# Antibody Fv variants against aspartate 1-decarboxylase

The target is aspartate 1-decarboxylase.

Target sequence: MLIEMLKSKIHRATVTEANLNYIGSLTVDKALIEAANMRQYEKVQVVNLNTGARAETYLIEGKKNTGVICLNGGMARMGEPGDKILVLTFCHMEEEKAEHWKPKVILLNEKNKVNSRP

Starting Fv: VH: QVQLVQSGAEVKKPGSSVKVSCKASGGTSDVYIDHWVRQAPGQGLEYLGYIFEPFGVINYNEKFKGRVTITADKSTSTAYMELSSLRSEDTAVYYCARQDVSKGEPPFAYWGQGTMVTVSS VL: DVVMTQSPLSLPVTLGQPASISCRSSQSVLDSFGANFLYWFQQRPGQSPRRLIYKASNRASGVPDRFSGSGSGTDFTLKISRVEAEDVGVYYCMQRWNNTYTFGQGTKLEIK

A model of the two together, with the target as the first chain:
């Protein structure tokens, strides 16, 4: 039986911009996308830790190593610069494979850089 | 507590530029947004734009885009707002306001004392 | 552009009595998750503005509990349960739209 599992998570990203004039998406610093094993256009769930709001959208790569996190289009209405968010992506796998599955989780500091991990 | 101290009053001629400074001291965060707002004599408040450090994100009110420049100097904890091609209607008190993002504070937590800019011929 | 309209523009009040200030937005400031990007500021005579209320109803730190905000979408109210002499000044609502902020024209509160 196929079940849906957490694939990757970006923990406590700081929203840097909310741009209503852009097509609905989430722009994320390319370095963070790579570190989280995500990709451009991947479907993500976004959770605003300040409000508890949840939305689904897709990723757009932002300039590498800038720390950019931009809520675009309709997403601009779910938060504001300075808010903290989670970015989650999911995958499907057979239940047997899920038993040993470990999602990729990155923790961010206040400057949207990956905290050290062994 | 964060304190914001702005540069002194200025008298300018039409067509010139003004650059207002805003120095932060006391308990400052490394992650912050500096907002700029003005108030013409006897009038309400008008938003100019912000700079979000350390990300270097800058956004301007479209009304002032092309005339306003917002910058920051992290080494001195000082933000700057420059308004060019001054007109008499730019006569106003200019305020800076800071949002401390590290603590999840809402915008405009701290305000500078204001800088009067007078544009006269 | 979003237009913020305050009512009344001038509000004379007797000490100890309640005061109510209305703010109306030309567009909804409610997000899809129940948060309203609406803020209230107080500006006492000769002073810089001071934040009172954020996200429509949350009192900022250090703001007396006689101040309260309410409303959703396009219609918002700032209430002062019992006006004190120190409450004299101009009150502004503000909303966020597309990386910029728009203020109402202000309501001047005076003691009769």
């Amino acid at each position: 039986m196929l079940i849906e599992m957490l694939k990757s998570k970006i923990h406590r990203a700081t929203v840097t911009e909310a741009n209503l004039n852009y097509i609905g998406s989430l722009t994320v610093d390319k370095a963070l996308i790579e570190a989280a094993n995500m990709r451009q256009y991947e479907k993500v769930q976004v959770v605003n830790l300040n409000t508890g709001a949840r939305a689904e959208t897709y990723l757009i790569e932002g300039k590498k190593n800038t720390g950019v996190i931009c809520l675009n289009g309709g997403m601009a209405r779910m938060g504001e610069p300075g808010d903290k968010i989670l970015v989650l992506t999911f995958c499907h796998m057979e239940e047997e494979k899920a038993e040993h599955w470990k999602p990729k989780v990155i923790l961010l500091n206040e400057k949207n850089k990956v905290n050290s991990r062994p | 507590q964060v304190q914001l101290v702005q540069s002194g009053a200025e008298v300018k001629k039409p067509g010139s530029s003004v650059k207002v400074s805003c120095k932060a001291s006391g308990g400052t965060s490394d992650v912050y947004i500096d907002h700029w707002v003005r108030q013409a004599p006897g009038q309400g408040l008008e938003y100019l734009g912000y700079i979000f450090e350390p990300f270097g994100v800058i956004n301007y009110n479209e009304k002032f885009k092309g005339r306003v420049t917002i910058t920051a100097d992290k080494s001195t904890s000082t933000a700057y707002m420059e308004l060019s091609s001054l007109r008499s209607e730019d006569t106003a008190v200019y305020y800076c306001a800071r949002q401390d993002v590290s603590k999840g504070e809402p915008p405009f937590a701290y305000w500078g004392q204001g800088t009067m800019v007078t544009v006269s011929s | 552009d979003v237009v913020m309209t305050q009512s009344p523009l001038s509000l004379p009040v007797t000490l100890g009595q309640p005061a109510s200030i209305s703010c109306r937005s030309s567009q909804s400031v409610l997000d899809s998750f129940g948060a309203n990007f609406l803020y209230w500021f107080q500006q006492r005579p000769g002073q810089s503005p001071r934040r009172l209320i954020y996200k429509a109803s949350n009192r900022a730190s250090g703001v007396p509990d006689r101040f309260s905000g309410s409303g959703s979408g396009t219609d918002f109210t700032l209430k002062i349960s019992r006006v004190e002499a120190e409450d004299v000044g101009v009150y502004y609502c503000m909303q966020r739209w597309n990386n910029t902020y728009t203020f109402g024209q202000g309501t001047k509160l005076e003691i009769k």

All structures and outcomes described here are model predictions rather than experimental results.

## HC CDR2 and LC CDR1

Relative to the starting design, HC F52V with HC V57K is predicted to bind far worse. (HC and LC mark the binder's heavy and light chains, each numbered sequentially; residues without a prefix are the target's.) Originally, HC Phe52 packs against Thr16, Pro81 and Gly82, and HC Val57 against Thr16 and Glu17. The variant has no reliable pose, and the effects of removing the ring and adding a charge cannot be separated.

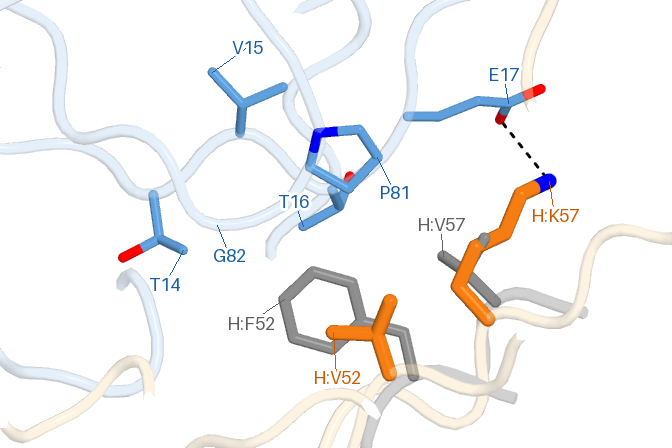
HC F52V and HC V57K near Thr16, Glu17 and Pro81, with old side chains gray, new ones orange and target residues blue. Here and below, any dashes link polar atoms that lie close in one sampled model; only those that persist from model to model count as bonds in the text.

In brief, the prediction for HC F52R with LC L30Y is much worse binding. A flexible cation replaces the ring lying against Pro81, while a bulkier tyrosine replaces a leucine that only grazes Arg77. Either could disturb the fit, but no dependable complex emerges to show how.

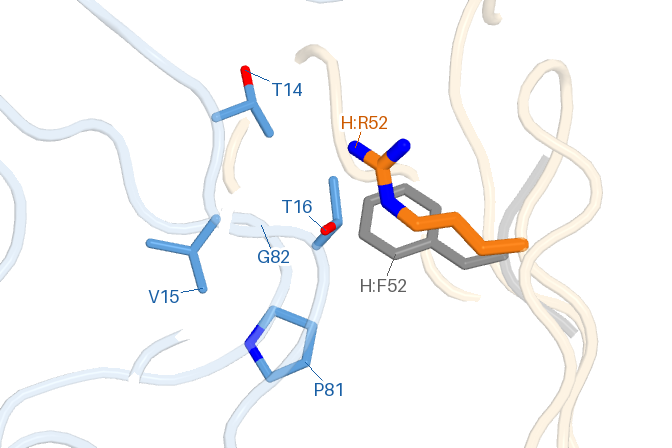
HC F52R beside Thr16, Pro81 and Gly82.

If we introduce HC F52N, we expect tighter binding. The asparagine trades aromatic packing for a hydrogen bond to the Thr16 backbone, suggesting that a well-placed amide also suits this surface. Elsewhere, HC Gln99 and HC Gly104 gain hydrogen bonds to Pro81 and Asn50, while HC Ser102 and LC Ser28 lose theirs to Glu110 and Arg77. This variant becomes the best design so far.

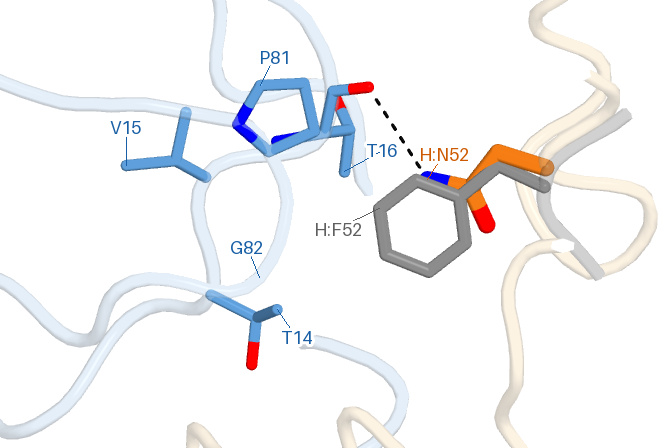
HC F52N beside Thr16, Pro81 and Gly82.

Swapped into that design, HC N52T severely impairs predicted binding. The variant cannot be placed with confidence. Threonine is also polar, but it is shorter and branched near the main chain, so it may be unable to reproduce the hydrogen bond to Thr16.

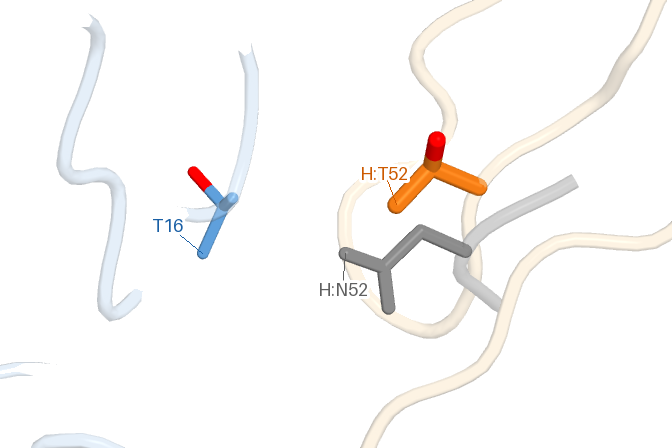
HC N52T next to Thr16.

The variant combining HC N52F and LC L38F is predicted to show stronger binding than the best design so far. HC Phe52 again covers Thr16, Pro81 and Gly82, and HC Ser102 regains its bond to Glu110. Neither side chain at LC position 38 makes a lasting target contact. Yet LC L38F is now the only difference from the start, which suggests an indirect benefit, perhaps through loop support. Both substitutions are carried forward.

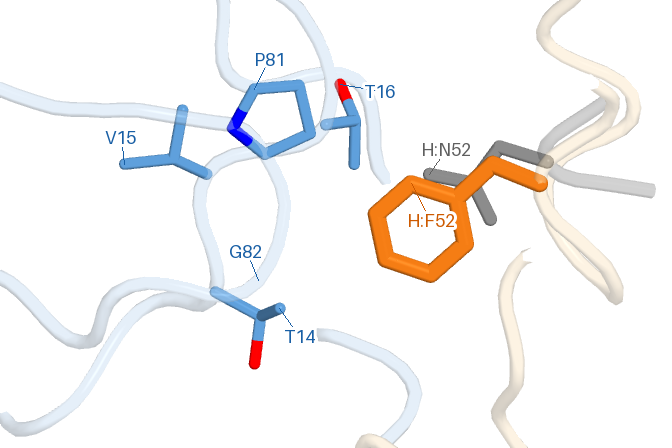
HC N52F beside Thr16, Pro81 and Gly82.

## Loops near the target's Glu110 and Asp83

Relative to the best design so far, HC V31H with HC V57H is expected to bind far worse. HC Val31 rests against Glu110 and HC Val57 against Glu17. Larger, more polar imidazole rings may fit poorly at either site, though there is no trustworthy pose to confirm this.

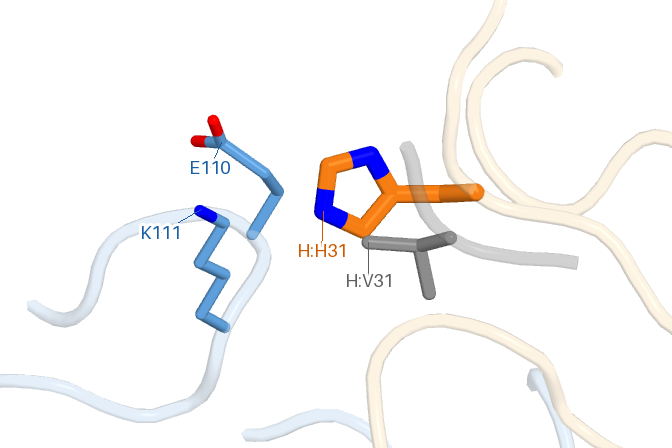
HC V31H near Glu110 and Lys111.

In a word, the predicted binding of LC K55D with LC N98Y is worse. The first substitution removes a salt bridge to Asp83. The second keeps packing against Leu20 but gives up the hydrogen bond to its backbone, and LC Trp97 also loses its packing on Leu20. Any of these losses could contribute.

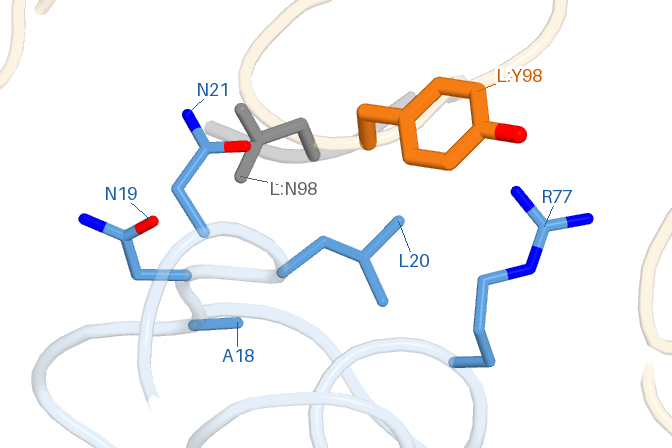
LC N98Y near Asn19, Leu20 and Asn21.

If we introduce HC S102R and LC K55N, modelled binding holds about steady. HC Arg102 replaces a hydrogen bond to Glu110 with a salt bridge, but also approaches the positive Lys111. LC Asn55 loses the bridge to Asp83 and only brushes Glu80. Gains and losses may cancel, and neither substitution is kept.

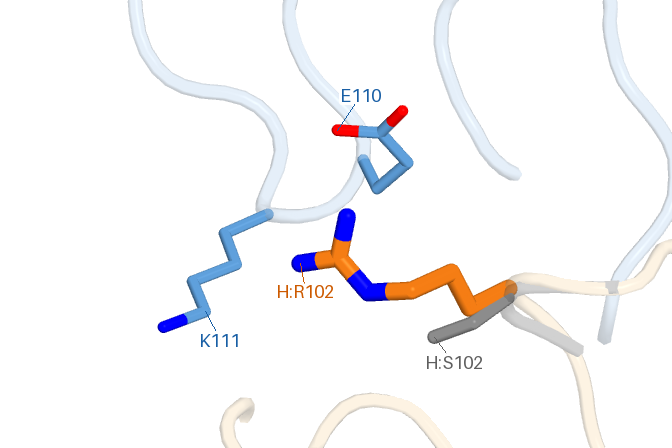
HC S102R near Glu110 and Lys111.

Swapped into the best design so far, LC F38L and LC A60D weaken predicted binding. Neither position touches the target consistently, before or after, so direct contacts do not explain the result. LC Lys55 switches from Asp83 to Glu80 and LC Phe33 leaves Arg77. This fits an indirect role for LC Phe38, although LC A60D may also matter.

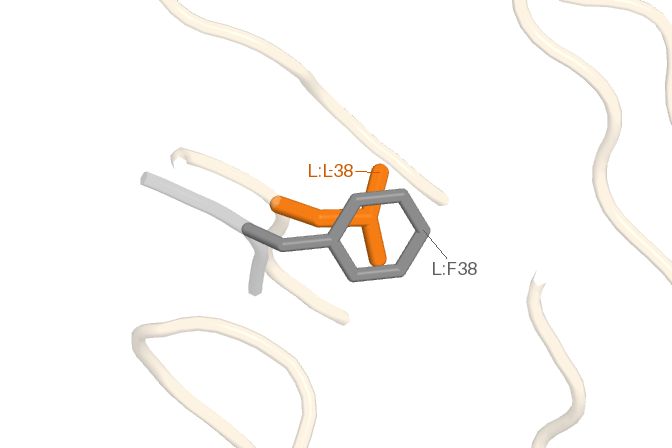
LC F38L, with no target residue close enough to be drawn.

## The CDR3 loops around the target's Glu80

The LC R96E variant is expected to show far weaker binding than the best design so far. LC Arg96 donates hydrogen bonds to the backbones of Ala76 and Gly79 and lies against Glu80. Glutamate cannot donate those bonds and would probably be repelled by Glu80. The variant yields no convincing bound structure.

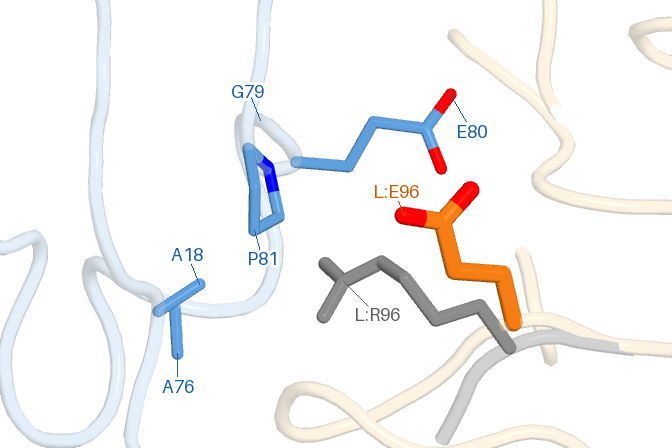
LC R96E laid onto the earlier design's pose, near Ala76, Gly79 and Glu80.

Compared with the best design so far, LC F33Q with LC Y101N is predicted to bind much worse. LC Phe33 spreads across Ala53, Ala55, Arg77 and Met78, whereas glutamine reaches only Gly52 and Ala53. LC Y101N removes a glancing contact with Glu80, and LC Arg96 stops packing there too. Uncovering a largely nonpolar patch is a plausible cost, but neither substitution is tested alone.

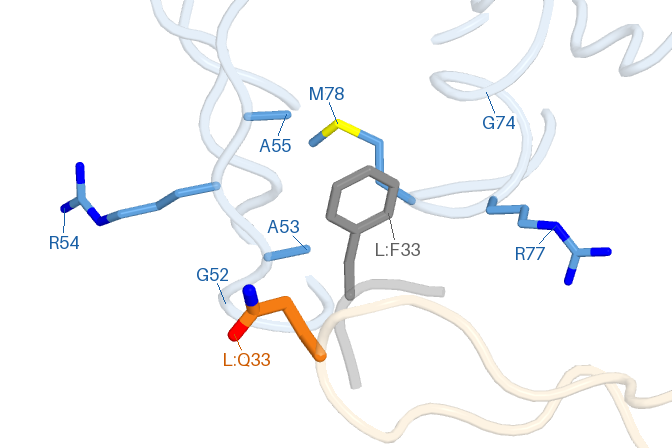
LC F33Q near Ala53, Ala55, Arg77 and Met78.

Summed up briefly, the prediction for HC N59Y with HC P107E is far worse binding. HC Asn59 only skims Glu17, as HC Pro107 does Glu80, and the variant has no reliable pose. The tyrosine adds bulk, while the glutamate removes proline's restraint on the loop and may bring two negative charges together.

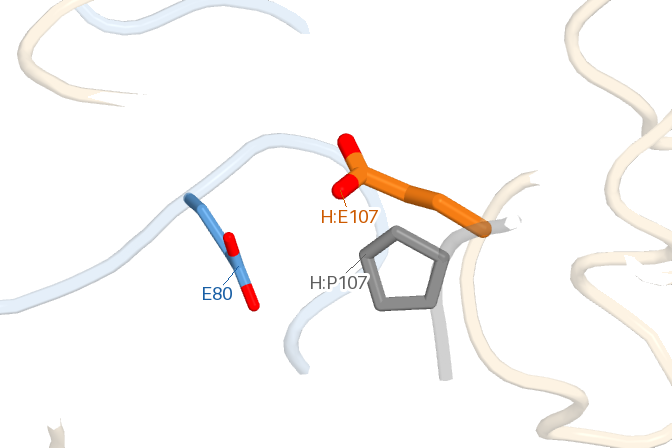
HC P107E next to Glu80.

## HC CDR1, HC CDR2 and LC CDR3

If we introduce HC V31K, we expect much looser binding. Lysine packs against Glu110 as valine does, without forming a salt bridge. Meanwhile, HC Asp30 and HC Pro54 lose their packing with Lys111, and HC Ser102 its hydrogen bond to Glu110. A larger side chain may unsettle these neighbours, at a cost that new contacts with Ala18, Arg77 and Glu80 do not offset.

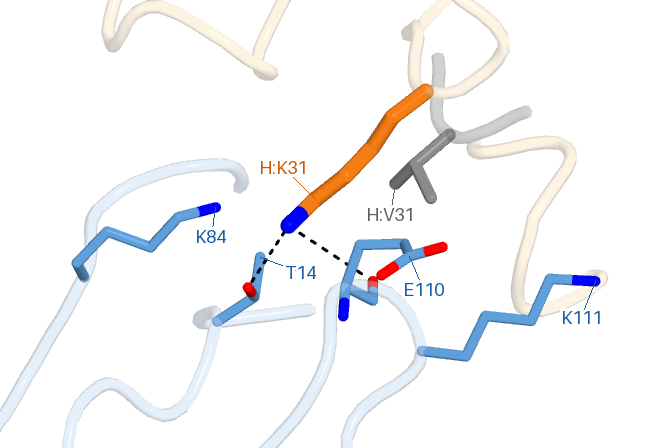
HC V31K near Lys84, Glu110 and Lys111.

Placed in the best design so far, HC F52W and LC N98Y sharply reduce computed binding. No credible pose results. The indole may be too large for the space that phenylalanine fills by Thr16, Pro81 and Gly82. However, LC N98Y also removes the amide that bonds to Leu20, so the cause remains unresolved.

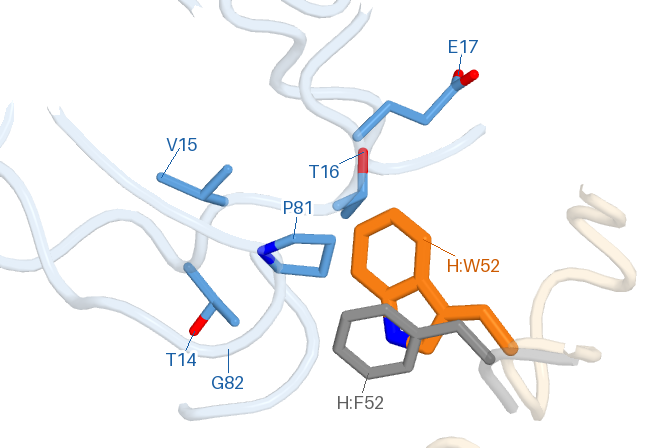
HC F52W laid onto the earlier design's pose, near Thr16, Pro81 and Gly82.

The HC N59Y variant is expected to show binding on par with the best design so far. The marginal contact with Glu17 disappears, and tyrosine finds no stable partner. The substitution is not kept, but its neutrality points to HC P107E as the likely main liability in the earlier pair.

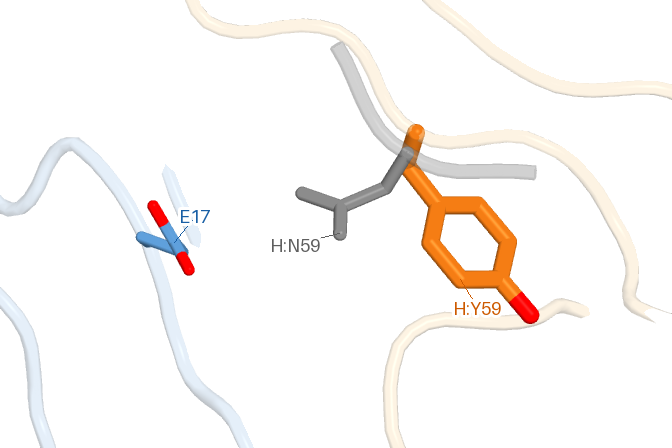
HC N59Y next to Glu17.

Relative to the best design so far, LC A56V with LC R96F is predicted to bind better. LC Phe96 gives up arginine's hydrogen bonds to Ala76 and Gly79 and settles against Ala18, Glu80 and Pro81. LC Asn99 gains hydrogen bonds to the Ala18 backbone, and LC Lys55 adds a salt bridge to Glu80. The ring plausibly suits the nonpolar alanine and proline, although LC Val56, which like its predecessor has no persistent target contact, may help indirectly. Both substitutions are kept.

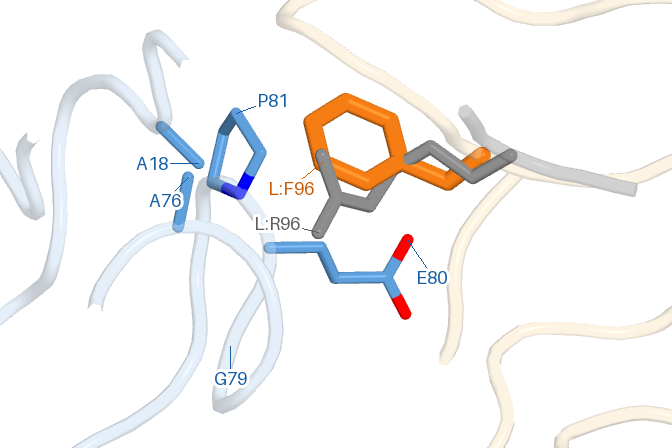
LC R96F near Ala18, Glu80 and Pro81.

## The interface as a whole

The best design overall carries LC L38F, LC A56V and LC R96F, with the starting HC. It is predicted to bind far better than the start, and its interface is modelled with moderate confidence.

Final Fv: VH: QVQLVQSGAEVKKPGSSVKVSCKASGGTSDVYIDHWVRQAPGQGLEYLGYIFEPFGVINYNEKFKGRVTITADKSTSTAYMELSSLRSEDTAVYYCARQDVSKGEPPFAYWGQGTMVTVSS VL: DVVMTQSPLSLPVTLGQPASISCRSSQSVLDSFGANFFYWFQQRPGQSPRRLIYKVSNRASGVPDRFSGSGSGTDFTLKISRVEAEDVGVYYCMQFWNNTYTFGQGTKLEIK

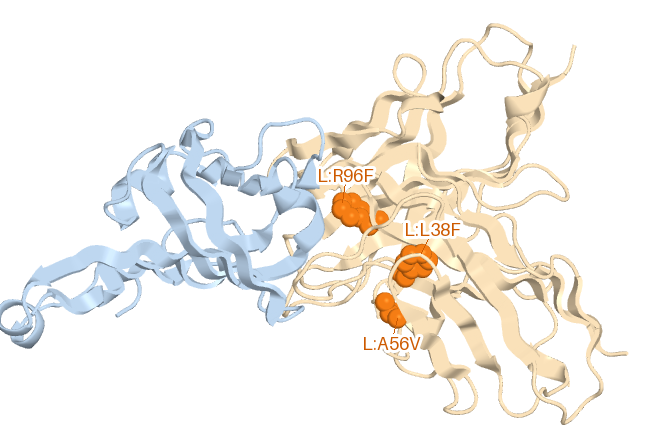
The final complex, with the target pale blue, the binder pale orange and side chains that differ from the start as orange spheres.

The predictions favor a binder that surrounds the target's Glu80 and Pro81 with close packing and complementary polar groups. LC Phe96 touches both residues, LC Lys55 bridges to Glu80 and Asp83, and LC Tyr39 and LC Tyr101 hydrogen-bond to Glu80. HC position 52 accepts phenylalanine for packing or asparagine for a backbone hydrogen bond, with asparagine ahead in the only direct comparison.

Around this centre, the predictions favor a compact valine at HC position 31. On the less certain evidence of paired substitutions, they also favor an aromatic LC Phe33 over Ala53 and Ala55, an amide at LC position 98 for the Leu20 backbone, and LC Phe38 and LC Val56 behind the interface.

They argue against threonine at HC position 52, lysine at HC position 31, and acidic side chains near Glu80 and Asp83, most clearly at LC position 96 and probably at HC position 107 and LC position 55. Valine, arginine and tryptophan at HC position 52 are also suspect, though each appears only alongside a second substitution.